# Fitting a nanobody to a DUF2653 family protein

Our target, a DUF2653 family protein, poses a problem of mixed chemistry. Its binding site spans helices, strands and loops, with aromatic and aliphatic side chains lying beside charged groups and exposed backbone. A binder has to cover the greasy parts while giving the polar parts something in return for the water they lose.

We approach it with a 118-residue nanobody and a ranked series of variants. All structures and outcomes here are computed, so each verdict comes from a prediction and none from an assay.

Here is the target: MEKLIIPEQDIINALCVLVSRKERVEPEDVEVELLYDDVNGYHAEAFTNGSKQNLQTYHLIEALRSWLKDYLNIDPFAAGIQLQIDDEQGMVAVIH

And here is the starting nanobody: ELQLVESGGGLVQAGGSLTVSCAASGRPISRFTSGWSRQAPGKERELVAVININGNTDYADTVKGRFTISRDNAKNTLYLQMNSLKPEDTAMYYCAALTNYGTAREYWGQGTQVTVSG

The two are predicted to dock like this:
């Protein structure tokens, strides 16, 4: 496998899992919105229990790393993780 | 191309202090969110400290109040000051930098070993 594409919904799912572990809720209880702008670059907002937290680019990478390990059984430090905006698919992660 | 080289690791007594450094070359470290991660034997690599492009910092709960991340843009160097060291801080410490924009990717150093005895 030379290249793997993680679609936008799976980035969202990875962040839901990351936040759920920190907040001690189920992943299904977390709502995530992926964002991109000139000030923050890649970032996200997560909503749990009536509160919102801001997630920076490194949190997205951390979530994807855990997702690769736990869901896809890929060594997250042997593979490179890249975030990019695709005109048709939105925010995606490319795993090399 | 950004390259990162850690240094300053070593053996230190519990309760002691140590500073590790990460010399960046090829590109200015100030243009990256950067930080330190560590990996103890038999454990997963964990994020320890982050400094974003704006200079705001964040720390793992296990090191808050004891560790301080800083960046010297003139020397193109990232630092981690570690105080009140505990045996549990024994790990390989890795410097990393991340672009937040465009095609965002991580750059990693090779690591520097910190061993806390006692």
């Amino acid at each position: 496998m030379e290249k793997l594409i993680i679609p936008e919904q799976d980035i969202i799912n990875a962040l839901c899992v990351l936040v759920s572990r920190k907040e001690r809720v189920e992943p299904e209880d977390v709502e995530v919105e992926l964002l991109y702008d000139d000030v923050n670059g890649y970032h996200a907002e997560a909503f749990t229990n009536g509160s919102k937290q801001n997630l920076q680019t490194y949190h997205l990478i951390e979530a994807l790393r855990s997702w690769l390990k736990d869901y896809l059984n890929i060594d997250p430090f042997a593979a490179g993780i890249q975030l990019q905006i695709d005109d048709e698919q939105g925010m995606v992660a490319v795993i090399h | 191309e950004l390259q990162l080289v850690e240094s300053g690791g070593g053996l230190v007594q519990a309760g002691g202090s140590l500073t590790v450094s990460c010399a960046a070359s090829g590109r200015p470290i100030s243009r990256f969110t950067s930080g330190w991660s560590r990996q103890a034997p038999g454990k997963e690599r964990e994020l320890v400290a982050v400094i974003n492009i704006n200079g705001n910092t964040d720390y793992a709960d296990t090191v808050k109040g004891r560790f301080t991340i800083s960046r010297d843009n003139a020397k193109n160097t990232l630092y981690l000051q570690m105080n009140s060291l505990k045996p549990e801080d024994t790990a390989m410490y890795y410097c990393a930098a991340l672009t937040n924009y465009g095609t965002a990717r991580e750059y990693w150093g090779q690591g520097t070993q910190v061993t806390v005895s006692g």

Numbering runs sequentially along each chain and follows no antibody scheme. Every step begins from the best design so far, which we call the parent sequence.

Let's get our bearings. In the starting model, the binder's CDR3 loop makes backbone hydrogen bonds to target Y36, Y42 and L83, and sets L98 against a target helix carrying T57, Y58 and I61. Binder L47, V50 and D58 also gather around target Y58. The framework reaches further: binder R45 and W108 lean on target F77, and binder E44 forms a salt bridge with target K69.

## CDR3 between loop and helix

Step 1 is Y101T, in CDR3, and predicted binding to the target improves. The tyrosine lies against target G41 and hydrogen-bonds to the backbone of V39. Threonine gives up both interactions and only grazes target Y36, D37, D38, G41 and Y42, so the contacts don't explain the gain. Perhaps a compact polar residue is easier to accommodate beside this acidic loop. Y101T joins the parent sequence.

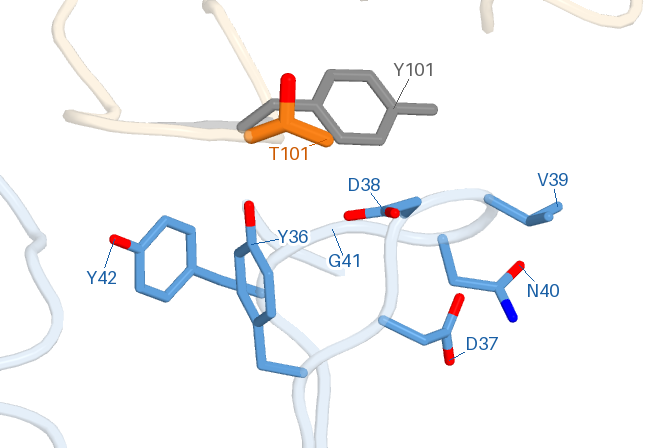
Y101T beside target residues Y36 through Y42, with the old side chain in gray, the new one in orange and the target in blue. Dashes in these pictures mark polar contacts in a single prediction; a bond that most other predictions lack is treated as absent in the text.

Step 2 is L98V, near the start of CDR3. Predicted affinity for this variant goes down sharply. Leucine rests on T57, Y58 and I61 of the target helix, whereas the valine variant cannot be placed reliably. Valine is hydrophobic too, but it is shorter and branches closer to the backbone, which suggests that reach and shape matter here. We keep L98.

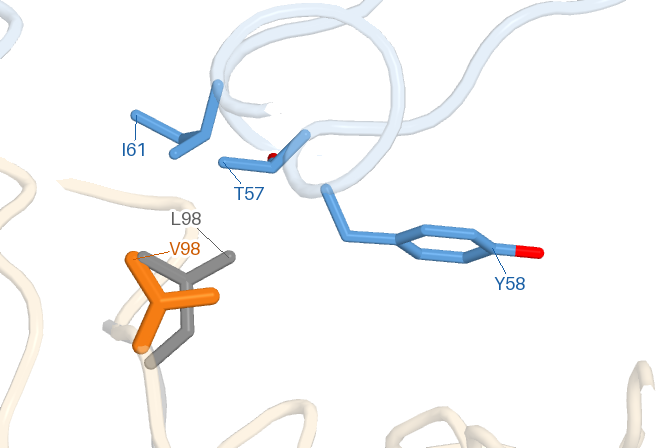
L98V with target T57, Y58 and I61.

Step 3 pairs G102A with T103I, both in CDR3. The computed outcome, compared with the parent sequence, is a large loss. In the parent, the backbone of G102 hydrogen-bonds to target Y36 and Y42, and T103 sits against target Q82. The variant has no dependable binding geometry. Even a methyl group may crowd the glycine's position, but we cannot separate that from the effect of the isoleucine. Neither substitution stays.

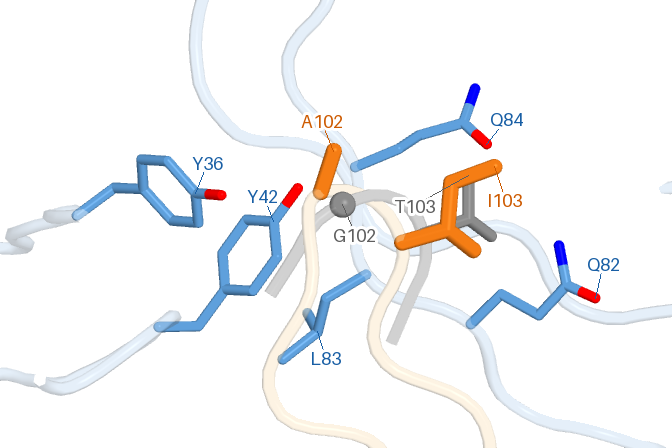
G102A and T103I with target Y36, Y42, Q82, L83 and Q84.

In step 4 we look at another CDR3 pair, T99I and G102Y, and the predicted call is much weaker binding. T99 only brushes target T57, while G102 supplies the hydrogen bonds we just saw. With both replaced, the model finds no convincing arrangement. Both variants that remove this glycine fare badly, as they would if the loop needed its small size or backbone freedom, though each carries a second substitution. The parent sequence stands.

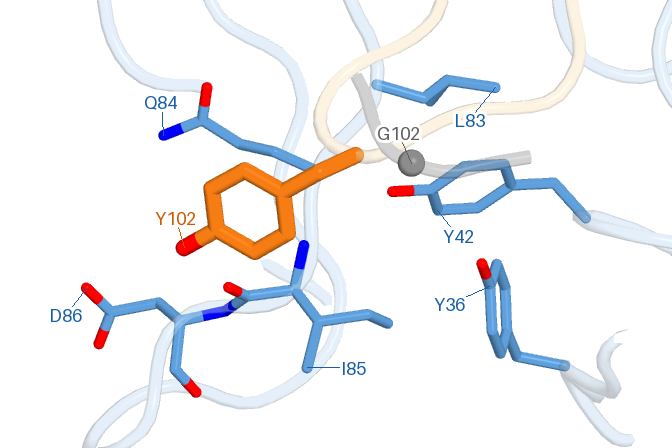
G102Y, laid onto the parent's pose, with target Y36, Y42 and L83 through D86.

## CDR2 and the sides of CDR3

Step 5 combines N52Y in CDR2 with R105S in CDR3. The modelled complex binds less tightly than the parent's. Binder position 52 trades a hydrogen bond to target Q56 for packing on Q56 and Y58, plus a hydrogen bond to Y58. S105 hydrogen-bonds to target Q82, where arginine only skims I81 and Q82. Meanwhile, binder N100 loses its hydrogen bond to target T57. Attractive local contacts may therefore come at a cost elsewhere, though we can't say which substitution is responsible. Both are dropped.

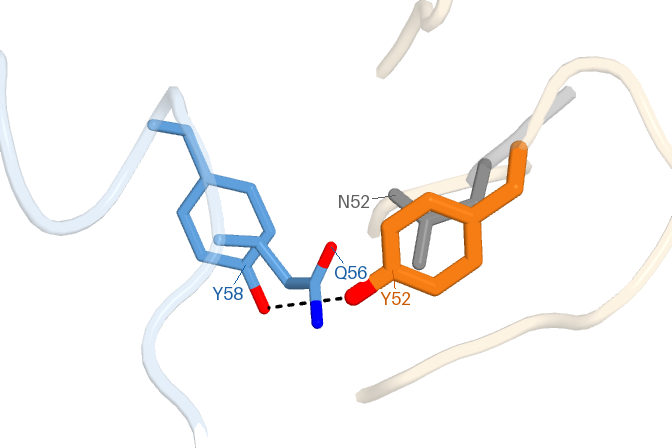
N52Y with target Q56 and Y58.

Step 6 puts D58E, in CDR2, and T101N, in CDR3, into the parent sequence, and together they loosen predicted binding. The longer glutamate keeps the aspartate's hydrogen bond to target Y58 and adds one to H59. Asparagine settles against target Y36, which threonine only grazes. These contacts offer no clear reason for the loss, and we leave the pair behind.

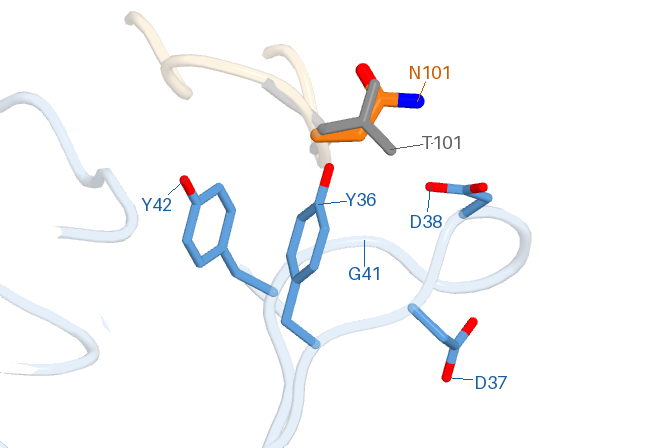
T101N with target Y36, D37, D38, G41 and Y42.

Step 7 is R105H alone, and predicted binding afterward is about unchanged. Histidine, like arginine, makes only glancing contact with I81 and Q82 on the target strand. Since histidine is mostly neutral, a full positive charge seems unnecessary here, at least in this parent. With nothing gained, R105 stays.

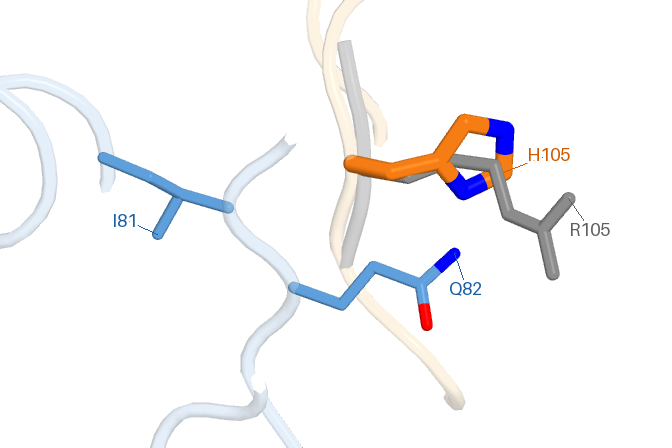
R105H with target I81 and Q82.

## CDR1 and the first stretch of CDR3

Step 8 brings S34M in CDR1 together with T99P in CDR3. Predicted affinity goes up. Neither serine nor methionine at 34 has a lasting contact with the target, and proline at 99 brushes target T57 just as threonine does. The differences appear further along the loop, where binder R105 now packs against target Q82 and binder A104 stops packing against target L83.

Proline restricts the backbone and might hold CDR3 in a useful shape, while methionine might improve packing within the nanobody. Both ideas are inferences, and the credit belongs to the pair. The parent sequence now carries S34M, T99P and Y101T.

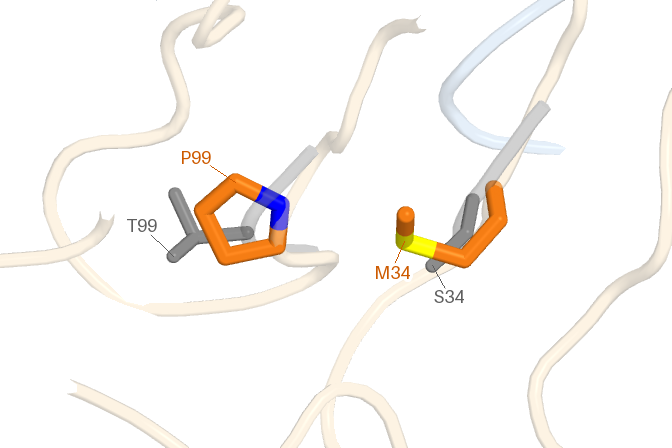
T99P and S34M, with no target residue near enough to be drawn.

Step 9 is N100V in CDR3, and against this new parent the predicted outcome is a loss. The backbone hydrogen bond with target Y42 survives, but the packing shifts from target G41 to T57. A residue that binds through its backbone can still be sensitive to its side chain: asparagine's polarity or conformational preferences may suit this stretch better than a branched hydrocarbon does. N100 stays.

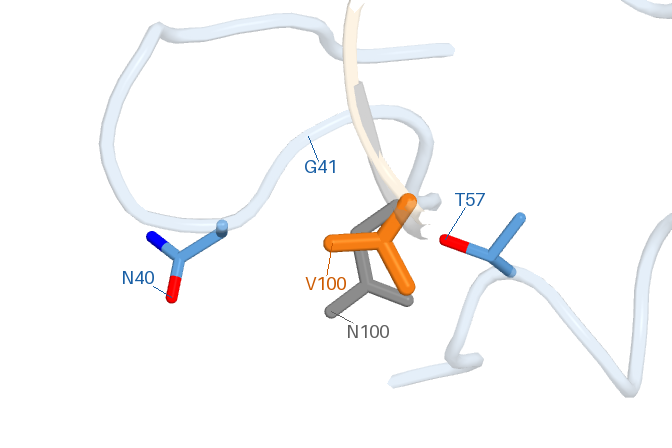
N100V with target N40, G41 and T57.

For step 10 we look at L98G, which is predicted to reduce binding severely. Glycine removes the whole side chain that covers target T57, Y58 and I61, and no trustworthy pose remains. As with valine, lost hydrophobic contact is a likely cause, and glycine may also slacken the loop. We retain leucine.

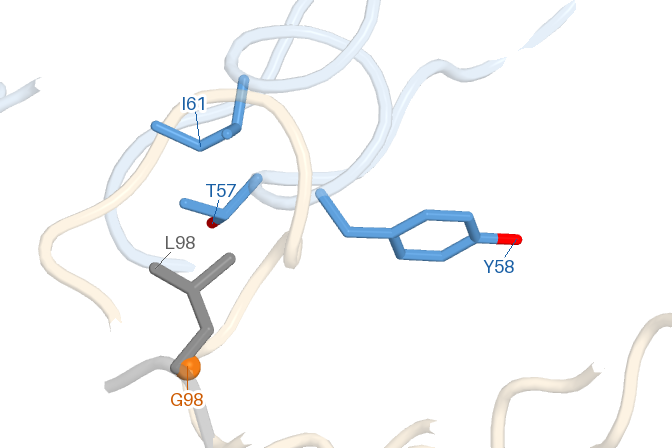
L98G, superimposed on the parent's pose, with target T57, Y58 and I61.

Step 11 couples D58S in CDR2 with N100G in CDR3. This complex is expected to bind far less tightly than the parent's. Beforehand, binder D58 hydrogen-bonds to target Y58, while N100 lies against target G41 and pairs with the backbone of Y42. Afterward, the placement is too uncertain to read contacts from. Trimming both residues may weaken two parts of the interface at once, but their shares are unknown. Neither substitution is kept.

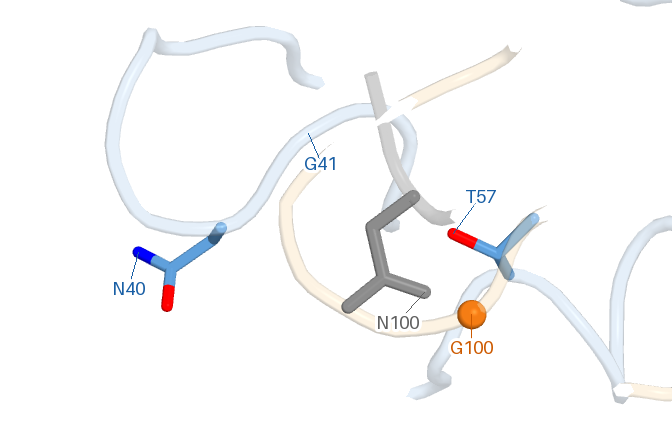
N100G with target N40, G41 and T57.

## CDR3 along the strands and helix

Step 12 introduces R105G into the parent sequence, and it greatly loosens predicted binding. In this parent the arginine rests on target Q82, while the glycine variant has no well-defined position on the target. Recall that histidine is tolerated in the earlier parent, and that serine belongs to a losing pair. One reading is that position 105 needs a side chain of some substance, whether for packing or for steadying the backbone. R105 remains.

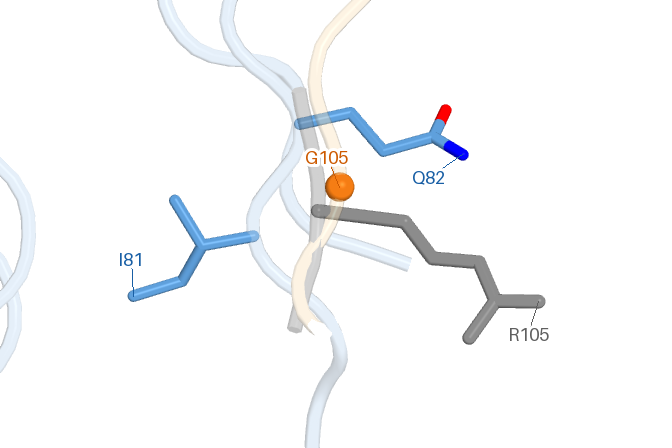
R105G with target I81 and Q82.

Step 13 is L98W, after which predicted binding is greatly reduced. Tryptophan offers more hydrophobic surface than leucine, yet the fit against target T57, Y58 and I61 gives way to a complex the model cannot settle. The rigid ring may simply be too large. With both smaller and larger residues losing, this looks like a site that selects for shape, and we keep L98.

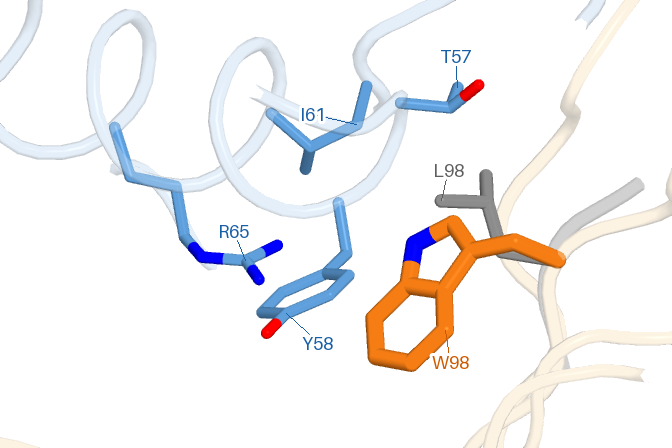
L98W, laid onto the parent's pose, with target T57, Y58, I61 and R65.

Step 14 is A104F in CDR3, and predicted affinity falls steeply. Alanine tucks against target Y42 while its backbone hydrogen-bonds to that of target L83. For phenylalanine we have no reliable geometry. Backbone pairing holds two chains close together, so there is plausibly room for a methyl group and too little for a ring. Alanine stays.

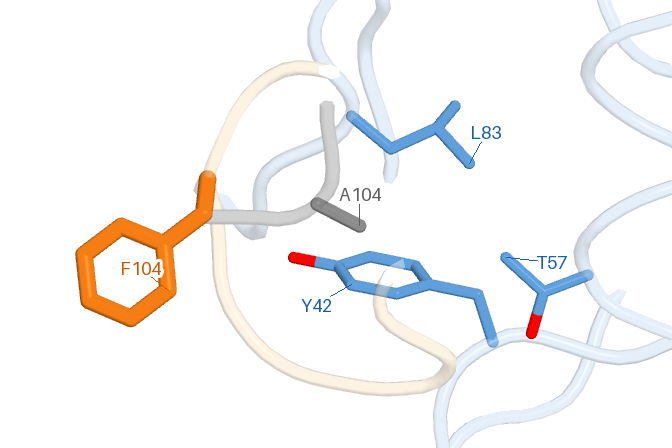
A104F, superimposed on the parent's pose, with target Y42, T57 and L83.

## Beside the target's acidic loop

Step 15 is N100H, and the computed outcome relative to the parent sequence is a loss. Histidine preserves asparagine's contact with target G41 and the backbone bond with Y42. It also packs against target N40 and hydrogen-bonds to the backbone of V39. The contacts alone don't account for the result, which is a good reason not to judge a design by how many it makes. We stay with asparagine.

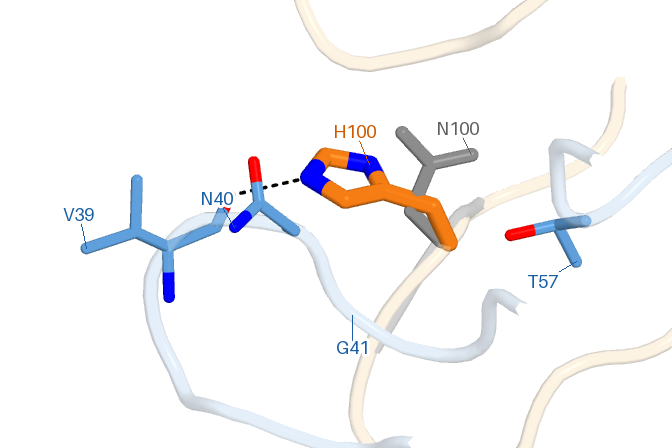
N100H with target V39, N40, G41 and T57.

In step 16 we look at N100V together with T103K, and the prediction is a heavy reduction in binding. In the parent, N100 meets target G41 and Y42, and T103 meets target Q82. The variant cannot be positioned with any assurance. N100V alone costs less in this same parent, so the lysine appears to add harm, at least alongside valine. Its long, charged side chain may fit poorly against the strand. Both substitutions are set aside.

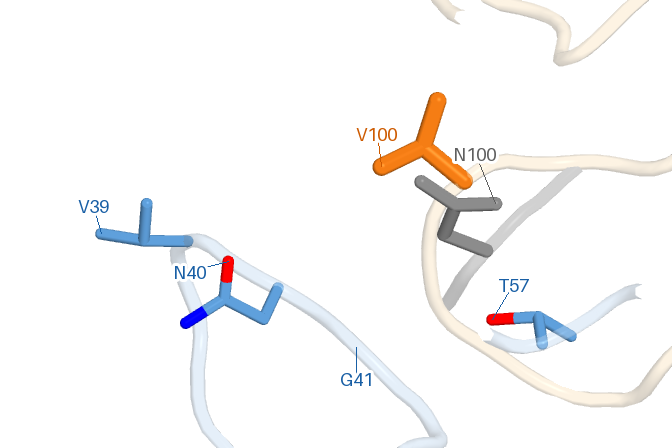
N100V, laid onto the parent's pose, with target V39, N40, G41 and T57.

Step 17 is T101I, and the modelled complex binds less tightly than the parent's. Both residues only skim target Y36, D37, D38, G41 and Y42, so no lost contact stands out. Isoleucine keeps threonine's branching but replaces its hydroxyl with more hydrocarbon. Near two target aspartates, a small polar residue may be more comfortable, which also fits threonine's advantage over tyrosine. T101 stays.

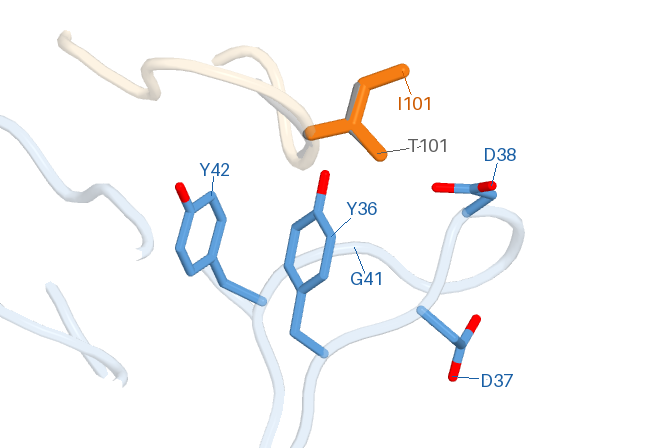
T101I with target Y36, D37, D38, G41 and Y42.

## Around target Y58

Step 18 places N52L in CDR2 of the parent sequence, and it tightens predicted binding. Asparagine's hydrogen bond to target Q56 is replaced by leucine packing against Q56 and Y58. A surface hydrogen bond competes with water, so covering part of an aromatic ring may be worth more. Tyrosine reaches the same residues in step 5, but it comes with R105S, so that loss does not isolate its effect. N52L is carried forward.

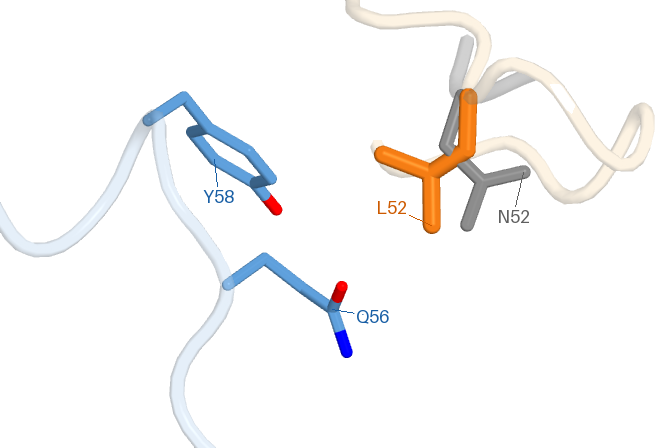
N52L with target Q56 and Y58.

Step 19 is L98T, and predicted binding to the target is sharply reduced. Where leucine spans target T57, Y58 and I61, threonine manages only a light touch on T57. A short, polar side chain apparently cannot cover this face of the helix, in line with the close fit that the other substitutions at 98 suggest. The parent sequence is unchanged.

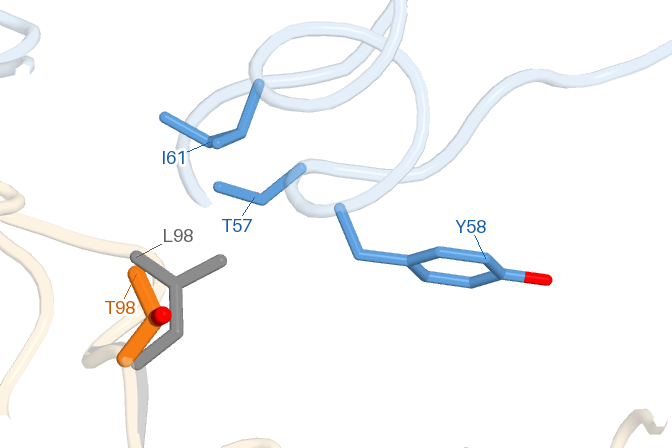
L98T with target T57, Y58 and I61.

## The whole interface

The best design in the series is the one from step 18, carrying S34M, N52L, T99P and Y101T. Its predicted binding is far better than that of the start, and its interface is modelled with confidence.

Here is its sequence: ELQLVESGGGLVQAGGSLTVSCAASGRPISRFTMGWSRQAPGKERELVAVILINGNTDYADTVKGRFTISRDNAKNTLYLQMNSLKPEDTAMYYCAALPNTGTAREYWGQGTQVTVSG

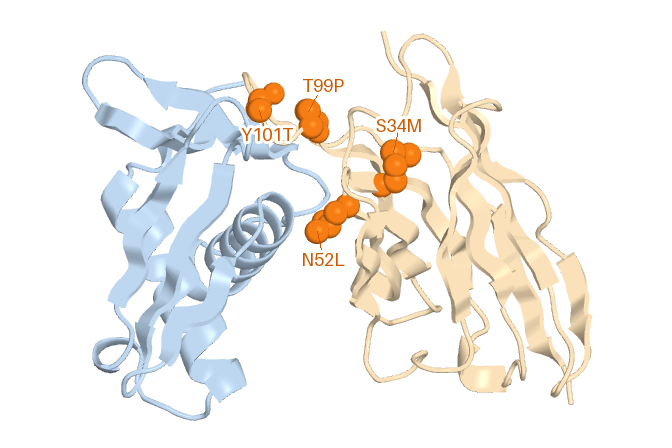
The final complex, with the target in pale blue, the binder in pale orange and the side chains that differ from the start as orange spheres.

So what does this target want? On the helix, the predictions favor hydrophobic side chains of a particular size. Binder L98 covers target T57, Y58 and I61, and glycine, valine, threonine and tryptophan all do far worse there. Binder L47, V50 and L52 extend the packing around target Y58, with leucine preferred to asparagine at 52, and binder D58 adds a hydrogen bond.

Along the strands and loop, they favor backbone hydrogen bonds made by compact binder residues: asparagine at 100, glycine at 102 and alanine at 104. Threonine is the best residue tried at 101. Binder T103 and R105 lie against target Q82, and at 105 having a substantial side chain seems to matter more than charge. The evidence for keeping binder D58, G102 and T103 comes only from paired substitutions, as does the benefit of M34 and P99.

The remaining contacts are never varied, so their worth is untested. They are the salt bridges from binder E44 and E106 to target K69 and R65, respectively, and the packing of binder R45 and W108 on target F77.

The predictions argue against resizing the binder's L98, putting valine or histidine at 100, adding bulk at 101 or 104, and stripping 105 down to glycine. What they favor overall is well-fitted hydrophobic cover on the helix, with a CDR3 compact enough to bring its backbone up to the target's own.